The target is a DUF4352 domain-containing protein from Gordonia, possibly a single domain of it.

Target sequence: MSDGAAGSFVVTSVETGIPAVGDYFTDTAQGAYTIITVTVTNTSNHSIDFNASEQHVRDASNRVFRVDGSATSLASDGDAGWFNDINPGNSVTVRLVFDMPKGSMPATIALRASGGRPALVALQ

Starting minibinder: SSRRQREIMRLFKRSDDYEAMIKQLEKAGDDPEERERVIEYFGRLFMKRLGLEEEAEDFIEDVKESL

Predicted structure:
Amino acid sequence: MSDGAAGSFVVTSVETGIPAVGDYFTDTAQGAYTIITVTVTNTSNHSIDFNASEQHVRDASNRVFRVDGSATSLASDGDAGWFNDINPGNSVTVRLVFDMPKGSMPATIALRASGGRPALVALQ
Amino acid sequence: SSRRQREIMRLFKRSDDYEAMIKQLEKAGDDPEERERVIEYFGRLFMKRLGLEEEAEDFIEDVKESL
Repeated sequence: MSDGAAGSFVVTSVETGIPAVGDYFTDTAQGAYTIITVTVTNTSNHSIDFNASEQHVRDASNRVFRVDGSATSLASDGDAGWFNDINPGNSVTVRLVFDMPKGSMPATIALRASGGRPALVALQ
Repeated sequence: SSRRQREIMRLFKRSDDYEAMIKQLEKAGDDPEERERVIEYFGRLFMKRLGLEEEAEDFIEDVKESL
């Protein structure tokens, strides 16, 4: 469990080597998708937002990857919205998708809620 | 309100749902039925994420007009 200025983050799953995402509509990775599932808890006393596009991963070679927005939308169907207005004490679970070279080893993820400092979370 | 409506559209155009929509529209090409399905799907998905699904039909029409 990592500590952030406005939130608490728990990485609950790391999936690698995924060639495509989606159901109704699909998207295909240039390399392979890494899908990281995160539970975000608002530990502050005010509402916070969590934007997928602000999150990034570093691999074992210290290369930096930002969220693939289209793939993240397709992998996050249905229930969880854009994570606006997470009220104090509430949690949401989101999937973040990164298009990474085949064989890349995700090492850390930098996670931040709106207005907060990034928290670095080891992925292995 | 029109200020609120403009703000929702601005948020959408910066969202992952919009990025996905544009990519799927490129795949749909000139097929009007498929284009409509794409716009409705991602517009509704975005509004559902905001907790505003009851307003989705008006928003979807706004998105169609913006394209």

None of these binders has been made or assayed, so every structure and every effect on binding is a prediction.

Step 1 applies R49E/E53P to the starting binder and is predicted to improve binding. In the binder's third helix, R49 hydrogen-bonds to the backbone of target S76 and A80 and leans on W82. The shorter E49 hydrogen-bonds to S76 and rests against G78. Position 53, in the fourth helix, has no lasting target contact with either residue. The loop may prefer a less bulky neighbor at 49, although proline could also act through the binder's fold. This design becomes the template, the best so far and the base for further mutations.

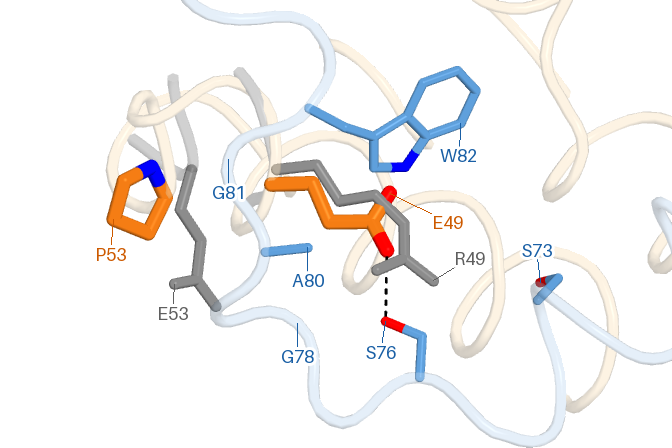
R49E/E53P near target S76, G78, A80 and W82, with old side chains in gray, new ones in orange and target residues in blue. These views use one predicted model apiece and draw its polar contacts as dashes; only those that persist from model to model count as bonds in the text.

Step 2 introduces D16P, and computed binding goes up. At the start of the binder's second helix, D16 lies only against target G69, whereas P16 also reaches T72, S73 and F83. Binder E19 gains a hydrogen bond to the G69 backbone. Proline suits the first turn of a helix, and its compact ring probably fits this surface without the cost of burying a charge. P16 joins the template.

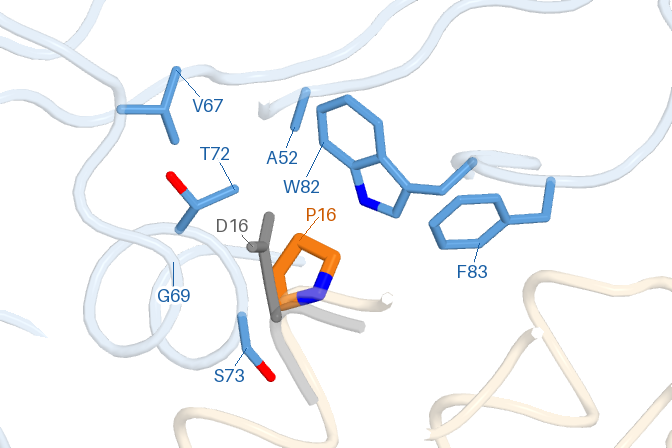
D16P with target G69, T72, S73, W82 and F83.

Step 3, E19R/Q24L/G51P, is predicted to impair binding severely. Arginine at binder position 19 removes a likely repulsion from target D68, but gives up the hydrogen bond to G69 and the contact with S70. L24 still meets target F25 but cannot make glutamine's hydrogen bond to the T26 backbone, and binder K27 loses its own bond there. P51 drops a faint contact with target N84. The lost hydrogen bonds may matter, as may a rigid proline in a binder loop. The template stays.

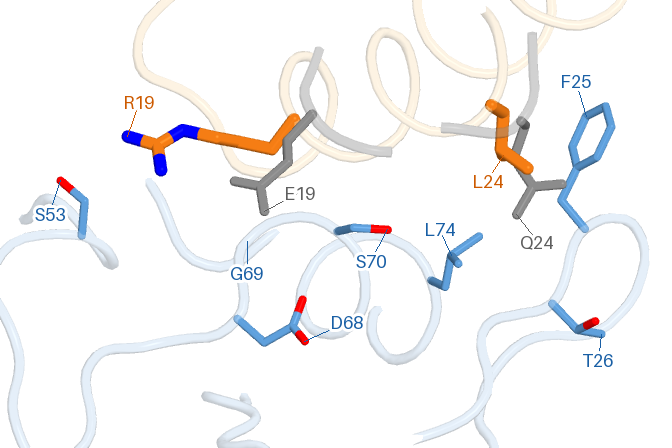
E19R/Q24L with target F25, T26, D68, G69 and S70.

With P16K/K23S/E34S in step 4, computed binding falls sharply. Binder K16 still lies along target G69, T72 and S73, with W82 replacing F83, but it is flexible and charged where proline is rigid and nonpolar. S23 is too short and neutral to keep the salt bridge to target D27, which binder K27 takes up. S34 loses the hydrogen bond and contact with target Y24. Any of these could contribute, and none is kept.

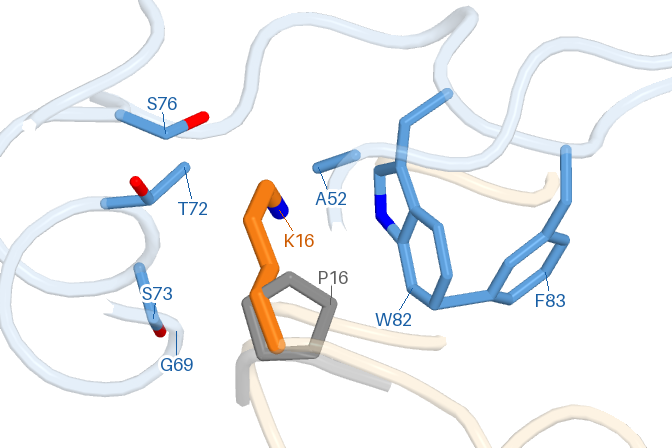
P16K among target G69, T72, S73, W82 and F83.

Step 5 makes D17E/V38M, which is predicted to impair binding greatly. In the template, binder D17 hydrogen-bonds to target S73 and binder V38 sits against target F25. The mutant cannot be placed reliably on the target, so there are no new contacts to read. Both replacements are longer, which suggests that at least one site has little spare room. Both are discarded.

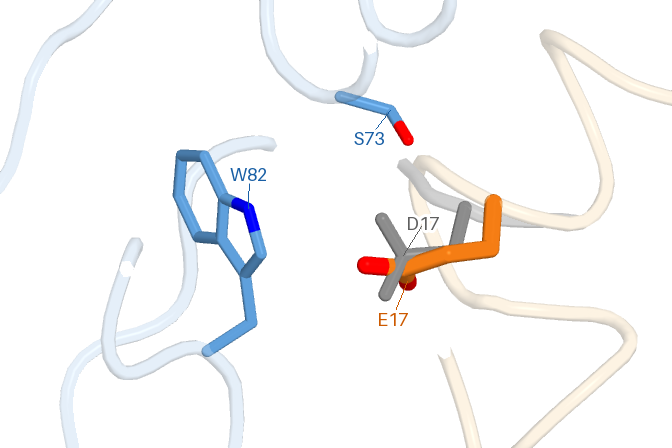
D17E beside target S73 and W82.

In step 6, K23S is made alone, and computed binding goes down. Binder K23 lies along target D27 and pairs with its charge, while serine only grazes D27 and S70. Binder K27 again forms a substitute salt bridge, but contacts with target Y24, G78 and N84 disappear. This isolates the value of K23. It also suggests that the other mutations add to the larger fall in step 4. Lysine stays.

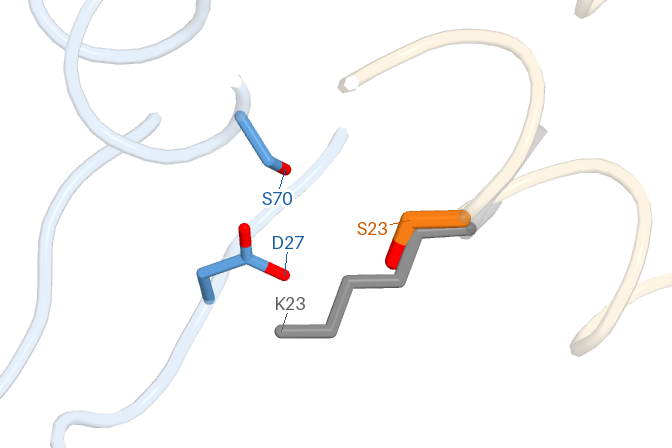
K23S next to target D27 and S70.

Step 7, K27R/E49K, is predicted to impair binding. Binder R27 keeps the hydrogen bond to the target's T26 backbone and adds a salt bridge to D27. K49 still hydrogen-bonds to target S76 but loses glutamate's contacts with G78 and A80, and hydrogen bonds to Y24 and N84 vanish elsewhere. Together with step 1, this hints that a long, positive side chain fits poorly at 49, though R27 may share the blame. The template is unchanged.

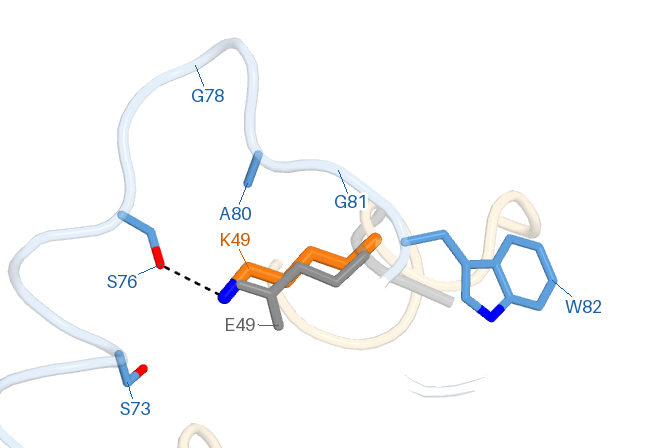
E49K with target S76, G78, A80 and W82.

Step 8 brings in R14K/Q24H/E49S, and computed binding rises. In the binder's first helix, K14 settles against target F83, which arginine only brushes. H24 stays on target F25 and hydrogen-bonds to D27 instead of T26, so it offers both a ring and a polar group. S49 gives up the bond to target S76 but remains against G78, and its backbone hydrogen-bonds to N84. Binder L45 now meets target D77 and G78, and binder Y41 meets Y24, while binder E34 loses its bond to Y24. A small residue at 49 may let the third helix sit closer, but the credit cannot be divided. All three mutations enter the template.

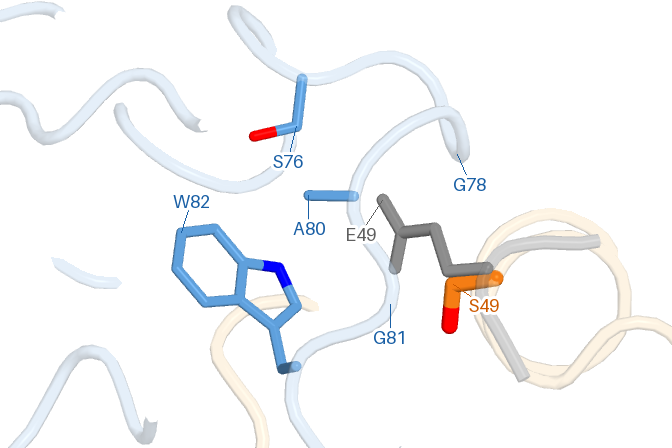
E49S with target S76, G78, A80 and W82.

Step 9 combines P16K/E34V and is predicted to impair binding heavily. Binder K16 keeps target G69, T72 and S73 but loses W82. Binder E34 by now only skims target F25, and valine makes no lasting contact. These modest changes hardly explain so large a drop. P16K is also part of the large loss in step 4, so losing proline's shape and rigidity is a plausible cause. Neither mutation is carried forward.

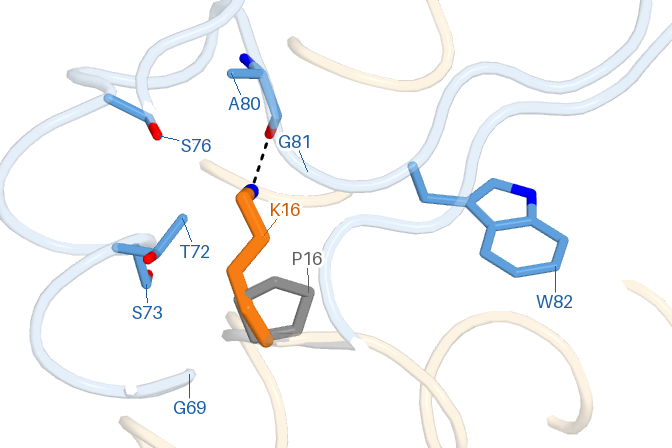
P16K near target G69, T72, S73 and W82.

E34I/L50M, in step 10, leaves computed binding about the same. Binder I34 loses the faint contact with target F25, and M50 brushes target F83 as well as N84, which leucine already skims. Both positions appear peripheral. Since isoleucine, a close relative of valine, seems tolerated at 34, suspicion for step 9 falls more firmly on P16K. The template is retained.

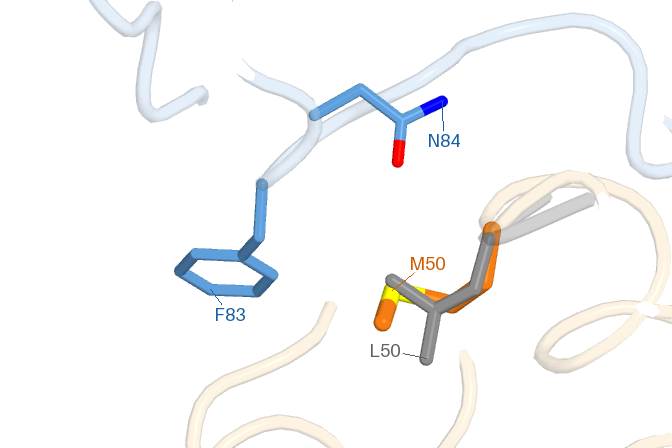
L50M beside target F83 and N84.

In step 11, S1M/P16F lowers computed binding. Binder position 1 stays clear of the target. F16 keeps target G69, T72 and S73 and adds A52, V67 and G81, but leaves W82. Binder K48 trades its hydrogen bond to target D77 for a salt bridge, binder L11 comes off F83, and binder E19 loses its bond to G69. The large ring probably shifts its neighbors, so touching more of the target need not mean a better fit. Proline stays.

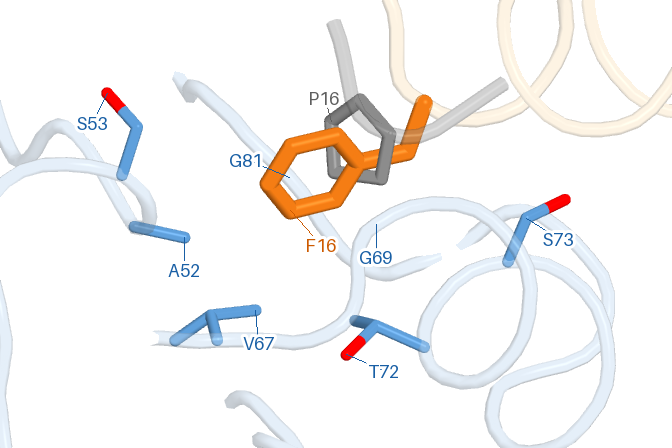
P16F among target A52, V67, G69, T72, S73 and G81.

Step 12, A20I/Y41M, is predicted to impair binding drastically. In the template, binder A20 sits against target S70, and binder Y41 lies on the aromatic pair Y24 and F25. The mutant has no dependable modelled position on the target. Isoleucine may be too bulky for alanine's space, and methionine lacks tyrosine's flat face, but the two effects cannot be separated. Both are dropped.

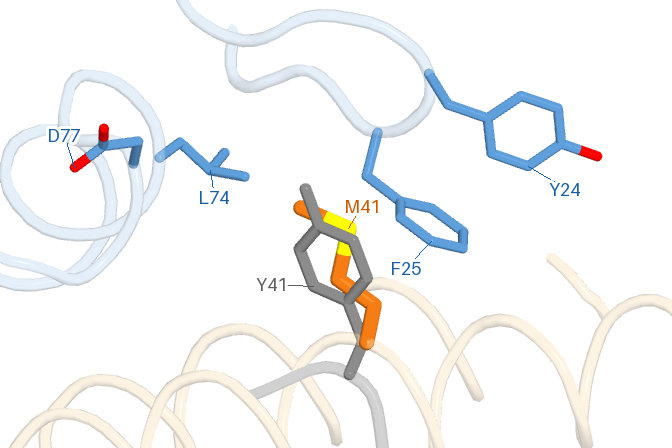
Y41M with target Y24, F25, L74 and D77.

Computed binding drops steeply with K23M/S49K in step 13. Binder M23 touches target S70 and leaves D27, having no charge for the salt bridge. K49 reaches target W82 but loses the G78 contact and the backbone bond to N84. Binder L45 comes away from target D77 and G78, and binder L11 from F83. This agrees with the earlier signs that 23 needs its charge and 49 disfavors a long, positive residue. The template stands.

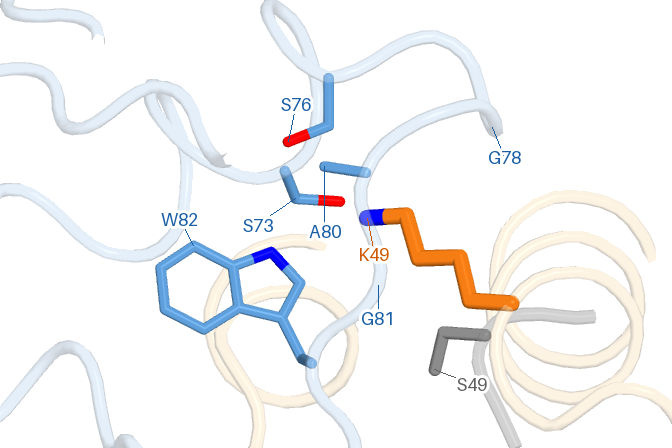
S49K near target S76, G78, A80 and W82.

Step 14 makes L11I, with essentially no change in computed binding. Binder L11 rests on target F83, while isoleucine only grazes F83 and N84. The hydrogen bonds from binder K27 to target T26 and from binder S49 to N84 also go, so these contacts may be individually dispensable. The template keeps leucine.

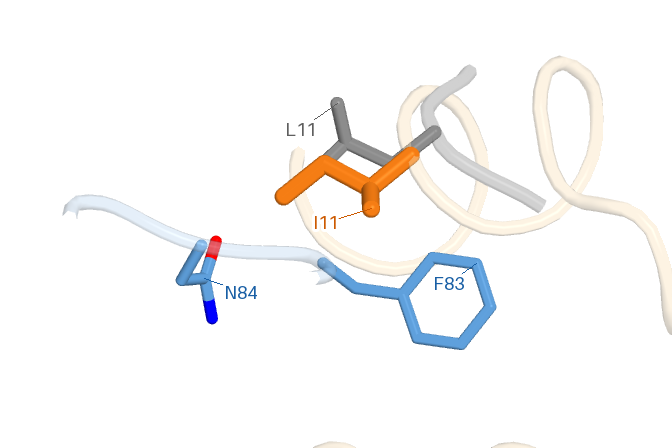
L11I next to target F83 and N84.

R37Q, in step 15, is predicted to leave binding much as it is. Binder R37 only skims target Y24 and F25, and glutamine forms a hydrogen bond to Y24. A bond at the rim of an interface often gains little, because it replaces bonds to water, and that may be the case here. The mutation is not adopted.

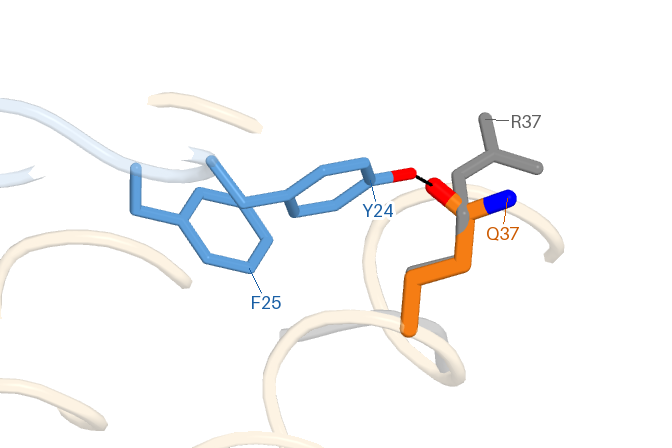
R37Q beside target Y24 and F25.

Step 16 introduces A20S/F42Y/K48L, and computed binding declines. Binder S20 adds hydrogen bonds to target S70 and its backbone, and Y42 keeps phenylalanine's contacts with target F25 and L74. L48 loses lysine's salt bridge to target D79 and hydrogen bond to the D77 backbone, and hardly reaches G78. Bonds to target T26 and N84 go as well. Removing a positive charge from this acidic loop could be costly, but it is not tested alone. The template is unchanged.

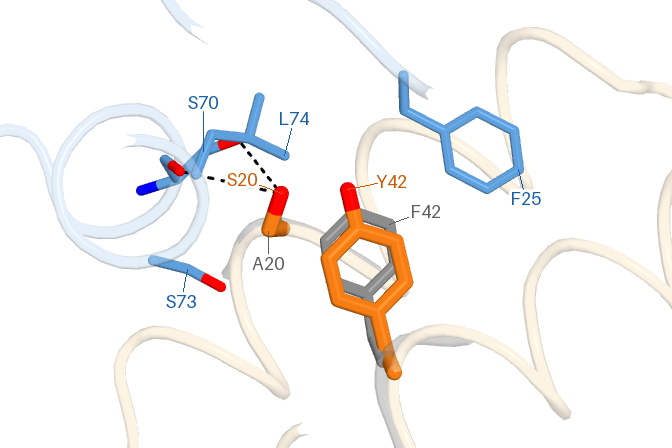
F42Y/A20S with target F25, S70, S73 and L74.

Step 17 makes F42Y by itself and is predicted to impair binding. Either binder ring lies against target F25 and L74, so the contacts do not explain the loss. The added hydroxyl probably sits in a nonpolar spot without a good partner. This mutation could therefore account for much of the decline in step 16. Phenylalanine stays.

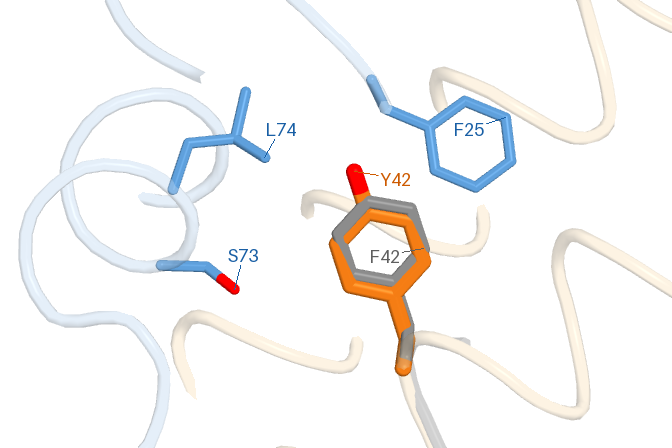
F42Y against target F25, S73 and L74.

The best design overall is the template from step 8, which differs from the start by R14K/D16P/Q24H/R49S/E53P. Its modelled interface is confident, and its predicted binding is far better than that of the starting binder.

Final sequence: SSRRQREIMRLFKKSPDYEAMIKHLEKAGDDPEERERVIEYFGRLFMKSLGLPEEAEDFIEDVKESL

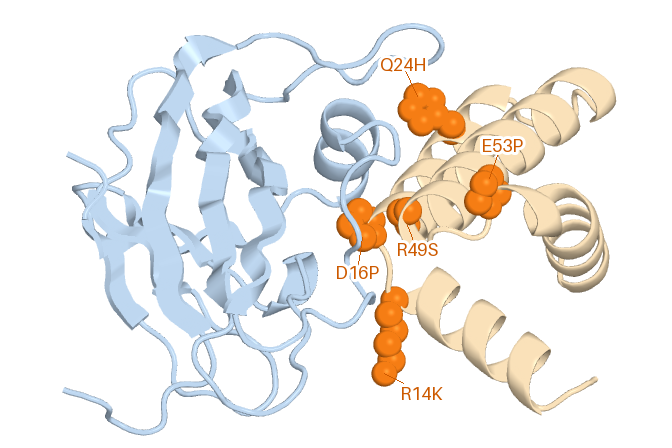
The whole final complex, with the target in pale blue, the binder in pale orange and side chains that differ from the start as orange spheres.

The predictions favor a binder whose second and third helices carry the interface. Along target G69 to S73, they favor proline at binder position 16, supported by D17 and E19 for hydrogen bonds and a small A20. E19 also pairs with target R66, despite lying near D68. On the hydrophobic patch of target Y24, F25 and L74, they favor keeping binder V38, Y41 and F42. At target D27, they favor the positive K23, with H24 alongside and K27 reaching T26. Against the target loop from D77 to N84, the favored arrangement is binder L45, a positive K48 and a small S49, while L11, K14 and S15 cover target F83.

Single mutations support P16, K23 and F42 directly, whereas the other preferences rest on combined changes or on contacts alone. The predictions argue against lysine or a large ring at binder position 16, a neutral residue at 23 and a hydroxyl on the ring at 42. More tentatively, they disfavor long, positive residues at 49 and extra bulk at 17, 20 or 38. Binder positions 11, 34, 37 and 50 tolerate some change, but show no predicted gain from it.